The Hsp20 family protein of a Candidatus Bathyarchaeota archaeon presented a chemically mixed site: a set of strands on which nonpolar side chains lay among acidic, basic and amide groups. A binder had to cover the oily surface without stranding its polar neighbours away from water or a hydrogen-bonding partner. The starting design was a 124-residue nanobody, numbered here sequentially rather than by an antibody scheme.

Target sequence: MKEPEPLIDIFQNGDNIMVVAELKGFRKENIKARVEKRRLVLSANAHGRSYHKILSLPKAVVPESMRMAYKNGVVEIILKKAIEAKAIKELAG

Starting nanobody: QVQLQESGGGLEQAGDSLRLSCAASGLTDSRYVMGWFRQAPGKEREFVAYIFWSVDFTYYTNSVKGRFTISRDNAKNTVYLQMNSLKPEDTAVYYCARGRARRPLERAGSYDYWGQGTQVTVSS

Here is the predicted structure of the unmutated complex.
């Protein structure tokens, strides 16, 4: 039987992407997030339960900018948008 | 029981600035979003801006982007709306609201606590 998908919302503004996921039933140390360019890998494991989700982000992000908070079963991940090198060269002129 | 109280409304001229405050009491440890909405006479309440309480993530309706800034002071349990370059079409009652961090946050129905409102009037 498949694990139900976590409820996930993705928000963005000019500079940032915010990912909000309802991941009830885990502790903070059980939740891991990794990001590469436009992918966020969100995983959680506890007591025979596991979630694993790969999210396509609307823009490339700076991985080292990632900040994560977890409280009351909700994970909040904020990431700064990256500007692709090609676009930067064109804008900087 | 969450209570929200707006203040700082008044009469301004076009081009002027005004800062609204929303003092919150009875807050829980739940993660939440604070928003500003406004309602002109005879119109539906419309979204202005929101901010996440736990992180400094903000979002604005297009008509106020670049002119309004939403901010928060967590120590004072207060949300602000700095309104610059005011226009007559900004005239409305402004409401502070609290909701859970779930989409859609641009709709009033997503917010479960509301203030009484503060009137902002902008003359040409």
């Amino acid at each position: 039987m498949k694990e139900p998908e976590p409820l996930i919302d993705i928000f963005q503004n000019g500079d940032n992407i915010m990912v909000v996921a309802e991941l009830k039933g885990f502790r903070k140390e059980n939740i891991k997030a990794r990001v590469e360019k436009r992918r966020l890998v969100l995983s959680a494991n506890a007591h025979g339960r596991s979630y694993h989700k790969i999210l396509s982000l609307p823009k490339a992000v700076v991985p080292e900018s990632m900040r994560m908070a977890y409280k009351n079963g909700v994970v909040e991940i904020i990431l700064k948008k990256a500007i692709e090198a090609k676009a930067i060269k064109e804008l900087a002129g | 029981q969450v209570q929200l109280q707006e203040s700082g409304g008044g009469l301004e001229q076009a081009g002027d600035s005004l800062r609204l405050s929303c003092a919150a009491s009875g807050l829980t440890d739940s993660r939440y979003v604070m928003g500003w909405f406004r309602q002109a006479p005879g119109k539906e309440r419309e979204f202005v801006a929101y901010i996440f309480w736990s992180v400094d993530f903000t979002y604005y309706t297009n008509s106020v982007k670049g002119r309004f800034t939403i901010s928060r002071d967590n120590a004072k349990n207060t949300v602000y709306l700095q309104m610059n370059s005011l226009k007559p079409e900004d005239t409305a009652v402004y409401y502070c609201a609290r909701g859970r961090a779930r989409r859609p946050l641009e709709r009033a129905g997503s917010y479960d606590y509301w203030g009484q409102g503060t009137q902002v009037t902008v003359s040409s």

All structures and binding outcomes described here were computed predictions, not measurements.

At the start, the binder's CDR2 laid Phe52, Val55 and Phe57 against target Met18, with both rings also reaching Phe11. In CDR3, Arg102 formed a salt bridge with target Asp9, Ala101 met target Val20, and Arg103 and Leu105 rested against target Phe11.

## Trial 1: F57L+R102K

For F57L+R102K, predicted affinity was far lower than for the starting design, which remained the current lead. Binder Phe57 had spanned a broad patch including target Phe11, Met18 and Ile78, while Arg102 had engaged target Leu7 and Asp9. The variant could not be placed reliably. Although the substitutions preserved hydrophobicity and charge, the flat ring, the guanidinium group or both may have mattered.

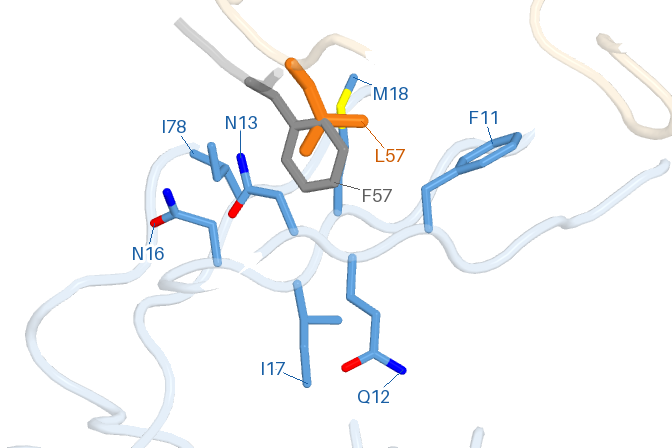
F57L beside target Phe11, Asn13, Met18 and Ile78, with the old side chain gray, the new one orange and target residues blue. Here and below, any dashes link polar atoms that lie close in one sampled model; only those that persist from model to model count as bonds in the text.

## Trial 2: V55I+R103L

According to the prediction, V55I+R103L bound better than the current lead, and both substitutions were carried forward. Binder Val55 had reached only target Met18, whereas isoleucine, one carbon larger, also met Ala69, Glu76 and Ile78. Binder Leu103 stayed against target Asp9 and Phe11 but gave up arginine's hydrogen bonds to Asp9 and Ile10. Fuller packing in CDR2 plausibly outweighed that loss, though the two effects were not separated.

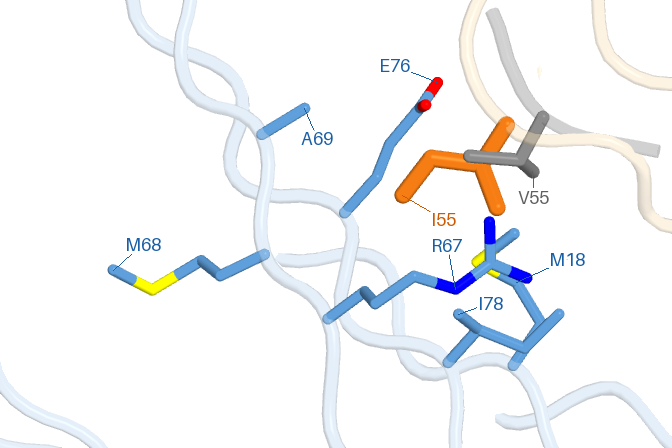
V55I among target Met18, Ala69, Glu76 and Ile78.

## Trial 3: Y50F+F57Q

With the current lead as the baseline, Y50F+F57Q sharply lowered computed affinity and was discarded. In CDR2, Tyr50 had only grazed target Phe11, while Phe57 had covered it along with Met18 and Ile78. No dependable binding mode emerged. Putting an amide over this nonpolar patch seemed the likelier cost, although the missing tyrosine hydroxyl could have contributed.

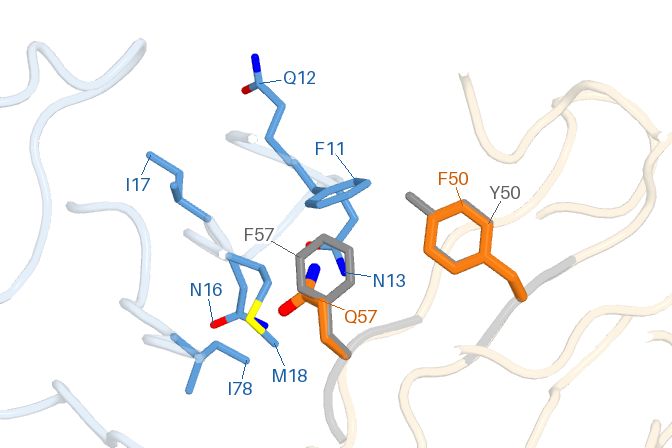
Y50F+F57Q laid onto the earlier design's pose, with target Phe11, Met18 and Ile78.

## Trial 4: D29S+L103V

D29S+L103V was predicted to give a far poorer binder than the current lead and was not kept. Asp29 in CDR1 had hydrogen-bonded to target Asn72, and Leu103 in CDR3 had lain against target Asp9 and Phe11. The shorter replacements may have fallen short of these partners, but the variant's placement was too uncertain to tell.

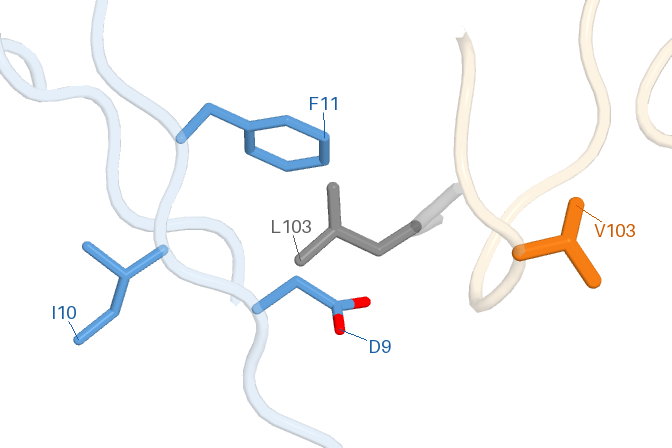
L103V laid onto the earlier design's pose, with target Asp9, Ile10 and Phe11.

## Trial 5: S30Y+L103V

Per the model, S30Y+L103V probably left recognition intact, and the current lead stayed in place. Binder Val103 retained target Phe11 and made a backbone hydrogen bond to Asp9. Position 30 in CDR1 exchanged a glancing contact with target Lys71 for one with Asn72, and binder Arg100 lost its salt bridge to target Glu22. Valine's acceptability here cast suspicion on D29S in the preceding trial.

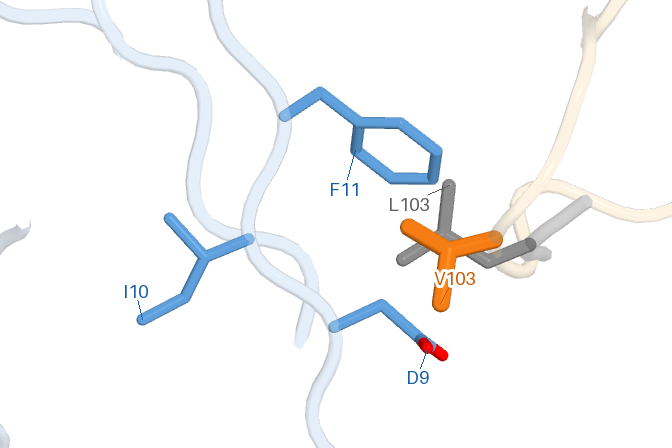
L103V beside target Asp9, Ile10 and Phe11.

## Trial 6: S30G+I55T

For S30G+I55T, modelled affinity was lower than that of the current lead, which was retained. Binder Thr55 held target Met18 but lost Ala69, Glu76 and Ile78, while binder position 30 remained peripheral. Threonine branches like isoleucine but is smaller and polar, so it probably filled this space less well. Glycine may also have loosened CDR1.

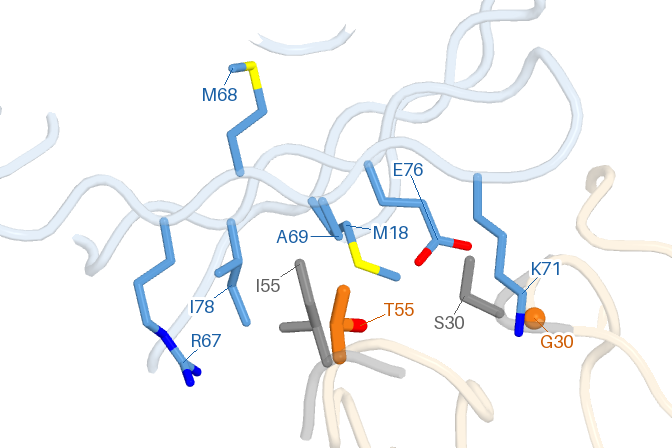
S30G+I55T with target Met18, Ala69, Lys71, Glu76 and Ile78.

## Trial 7: I55N+L105F

The prediction had I55N+L105F binding far worse than the current lead, and the pair was dropped. Binder Asn55 hydrogen-bonded to target Glu76 and kept Ile78, but left Met18 and Ala69. Binder Phe105 met target Phe11 as leucine had. Elsewhere, binder Phe52, Phe57 and Arg100 lost target Val20, Ile78 and Glu22, respectively. The new hydrogen bond apparently could not repay this wider loosening.

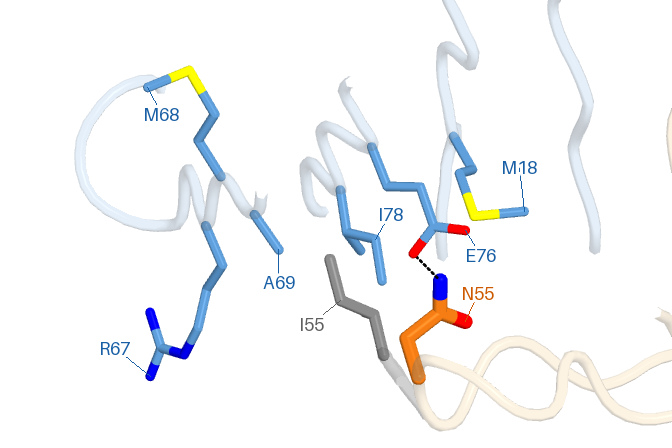
I55N among target Met18, Ala69, Glu76 and Ile78.

## Trial 8: Y59S+A101S+L105F

Relative to the current lead, Y59S+A101S+L105F greatly reduced expected affinity and was set aside. Tyr59 in CDR2 had rested on target Asn13. In CDR3, Ala101 had skimmed target Asp9, Phe11 and Val20, and Leu105 had contacted Phe11. Without a trustworthy complex, the effects of a lost ring, an added hydroxyl and extra bulk could not be distinguished.

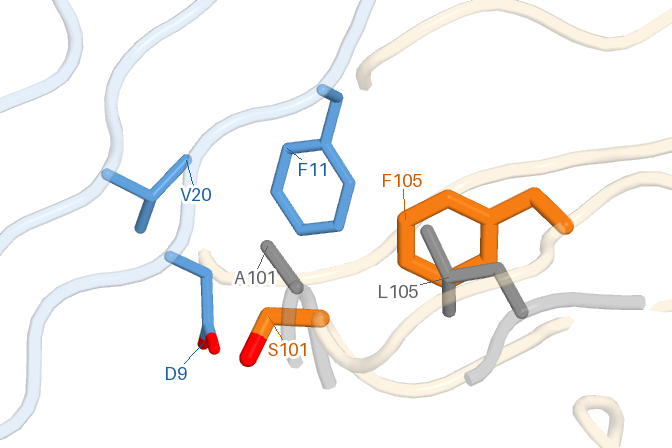
A101S+L105F near target Asp9, Phe11 and Val20.

## Trial 9: S30E+R102I

S30E+R102I yielded what was, by computation, likely a poorer binder, so the current lead stood. Binder Glu30 gained a salt bridge with target Lys71, and binder Arg31 gained one with target Glu76, plus packing against Ala69 and Lys71. Binder Ile102, however, made only faint contacts where arginine had met target Leu7 and paired with Asp9. New charge pairs in CDR1 seemingly did not replace the one in CDR3.

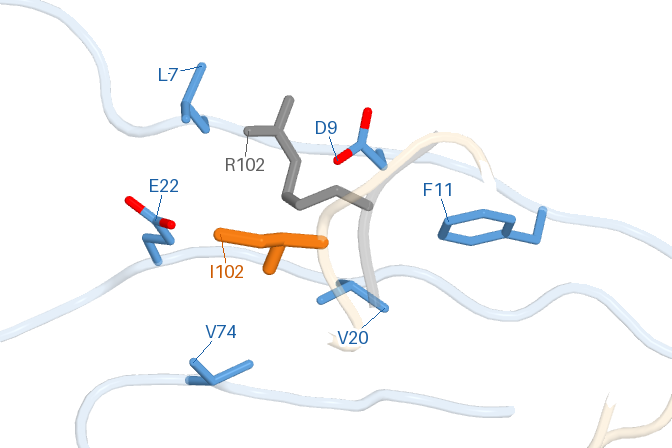
R102I with target Leu7, Asp9, Val20 and Glu22.

## Trial 10: R102G+L103R

In the model, R102G+L103R probably impaired recognition severely, and it was not adopted. Binder Gly102 had no side chain to pair with target Asp9, Arg103 merely brushed target Phe11, and Arg100 lost its bridge to target Glu22. Moving the positive charge one position along did not appear to compensate, perhaps because glycine also made the loop more flexible.

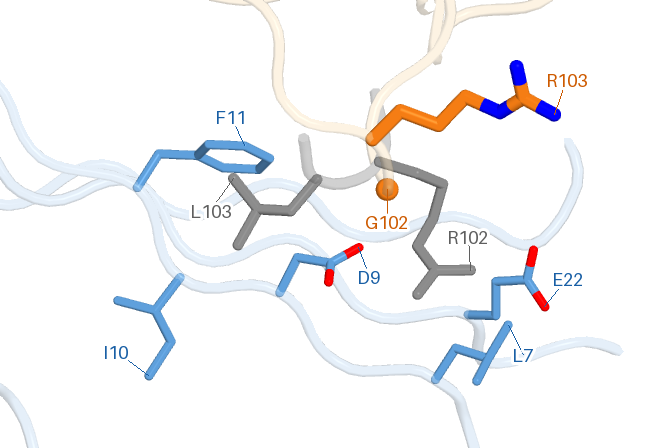
R102G+L103R with target Leu7, Asp9, Phe11 and Glu22.

## Trial 11: A101P+L103R

For A101P+L103R, predicted affinity was higher, and this variant became the current lead. Binder Pro101 settled against target Val20, which alanine had only skimmed in the previous lead, and Arg103 lay against target Asp9 and Phe11 as leucine had. Proline may have added nonpolar contact while stiffening CDR3. The contrast with trial 10 suggested that the outcome of L103R depended on its neighbours.

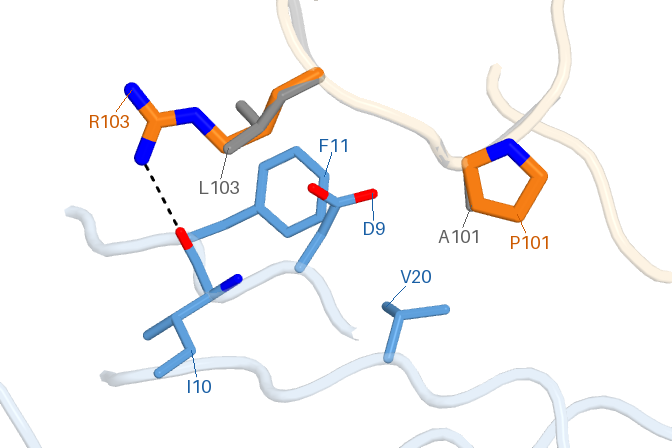
A101P+L103R beside target Asp9, Ile10, Phe11 and Val20.

## Trial 12: I55V+Y59H

According to the prediction, I55V+Y59H bound far worse than the current lead, and neither substitution was kept. Binder Val55 again reached only target Met18, while His59 scarcely met target Gln12 and Asn13, the latter previously covered by tyrosine. Both CDR2 side chains had become smaller, and either loss of packing could have explained the decline.

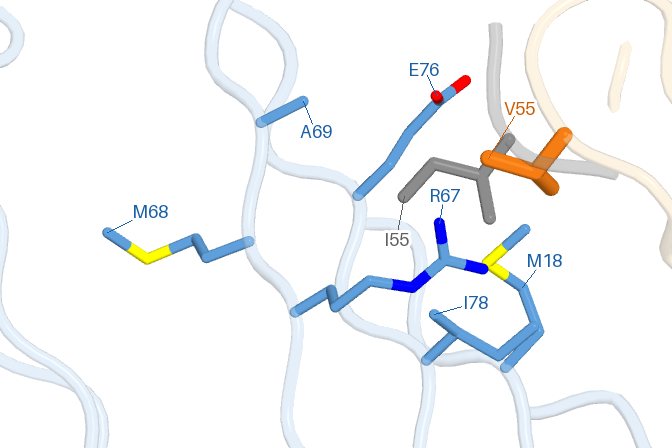
I55V among target Met18, Ala69, Glu76 and Ile78.

## Trial 13: F52D+D56P

Against the current lead, F52D+D56P lowered computed affinity steeply and was rejected. Binder Phe52 had covered target Phe11, Met18, Val20 and Glu76, whereas Asp56 had hardly reached target Ile78. The variant found no well-defined position. A carboxylate would be expected to suit neither the nonpolar patch nor its acidic neighbour, and proline may have distorted CDR2.

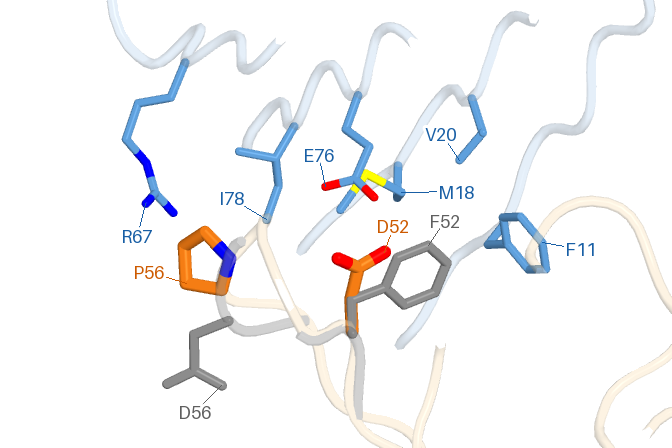
F52D+D56P laid onto the earlier design's pose, with target Phe11, Met18, Val20 and Glu76.

## Trial 14: Y59G+L105H

Y59G+L105H was expected to make a much poorer binder, leaving the current lead unchanged. Glycine removed the binder ring that had rested on target Asn13, and histidine replaced the leucine against target Phe11 with a more polar group. Both plausibly weakened packing, although no reliable complex was available to confirm this.

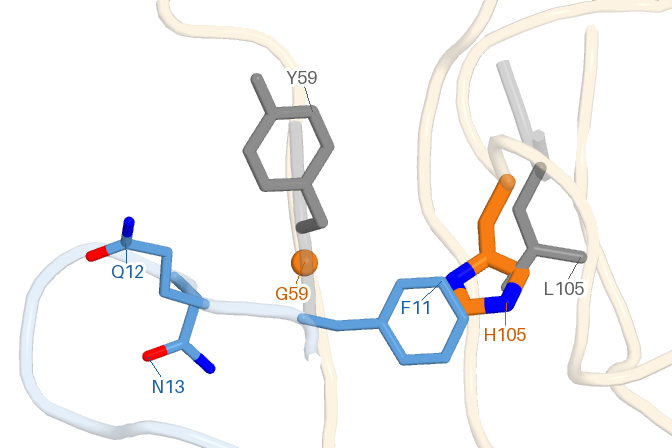
Y59G+L105H near target Phe11, Gln12 and Asn13.

## Trial 15: R31K+I55H

Per the model, R31K+I55H probably impaired recognition, and the current lead was retained. Arg31 in CDR1 had lain along target Lys71, Asn72 and Val74, but lysine made no lasting contact. Binder His55 kept target Met18, Glu76 and Ile78 while losing Ala69, suggesting that a flat, polar ring only partly reproduced isoleucine's fit.

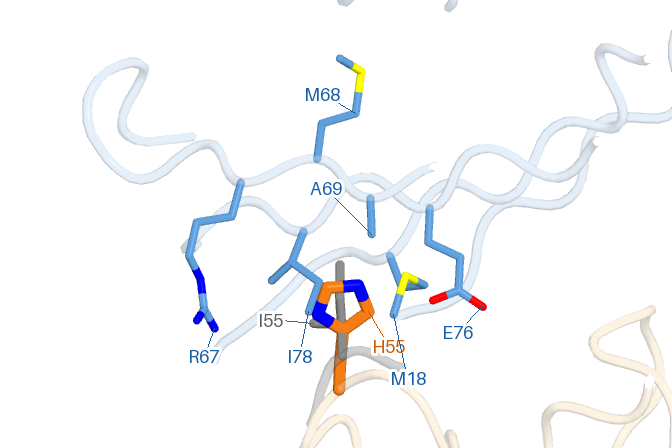
I55H among target Met18, Ala69, Glu76 and Ile78.

## Trial 16: R31G+R103Y+A108L

For R31G+R103Y+A108L, modelled affinity was higher than for the current lead, and all three substitutions were carried forward. Binder Tyr103 kept the packing against target Asp9 and Phe11 and added a backbone hydrogen bond to Asp9. Binder Gly31 gave up arginine's contacts and only grazed target Glu76, Leu108 in CDR3 made no persistent contact, and Ile55 newly reached target Met68. The binder may have seated more closely, but no single substitution could be credited.

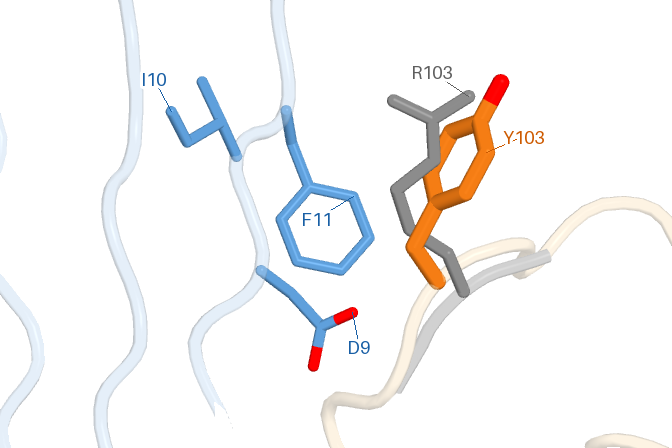
R103Y beside target Asp9, Ile10 and Phe11.

## Trial 17: G31K+Y59L+Y103K

G31K+Y59L+Y103K was predicted to bind worse than the current lead and was not kept. Binder Lys31 met target Val74, Leu59 retained target Asn13, and Lys103 preserved tyrosine's contacts while adding a hydrogen bond to the backbone of target Ile10. Binder Ile55 lost target Met68, but otherwise the contacts did little to explain the decline.

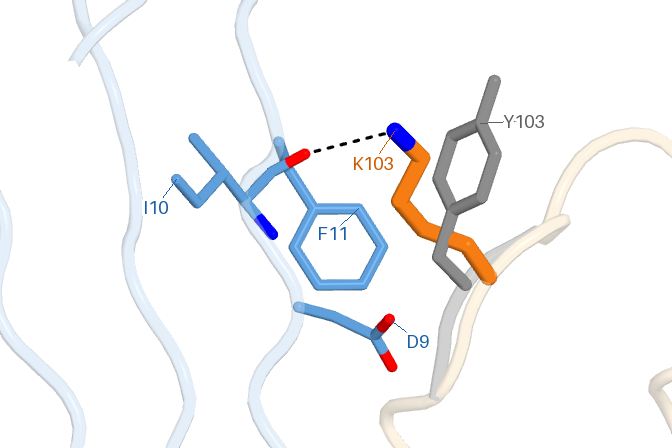
Y103K beside target Asp9, Ile10 and Phe11.

## The resulting design

The best design came from trial 16. It differed from the start by R31G+V55I+A101P+R103Y+A108L and was predicted to bind far better, with a confidently modelled interface.

Final nanobody: QVQLQESGGGLEQAGDSLRLSCAASGLTDSGYVMGWFRQAPGKEREFVAYIFWSIDFTYYTNSVKGRFTISRDNAKNTVYLQMNSLKPEDTAVYYCARGRPRYPLERLGSYDYWGQGTQVTVSS

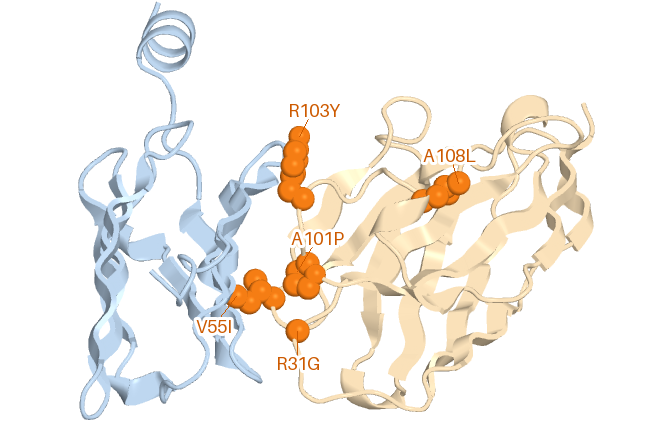
The final complex, with the target pale blue, the binder pale orange and side chains that differ from the start as orange spheres.

Because substitutions were always made together, the preferences at individual positions remained inferences. The predictions favored a nonpolar CDR2 face over target Phe11, Met18, Val20 and Ile78, built from aromatic Phe52 and Phe57 and the branched aliphatic Ile55. Beside it, binder Tyr59 and the Thr58 backbone engaged target Asn13. In CDR3 they favored proline at 101 against target Val20, arginine at 102 paired with target Asp9, and leucine at 105 against target Phe11. Binder position 103 was more permissive, with leucine, arginine and tyrosine each appearing in an improved design.

The changes to avoid in the binder, by these predictions, were removing the rings at 52 or 57, placing smaller or more polar residues at 55, and replacing Tyr59, Arg102, Leu105 or possibly Asp29. Hydrogen bonds and salt bridges added elsewhere did not rescue variants that had surrendered the central packing or the charge pair with target Asp9.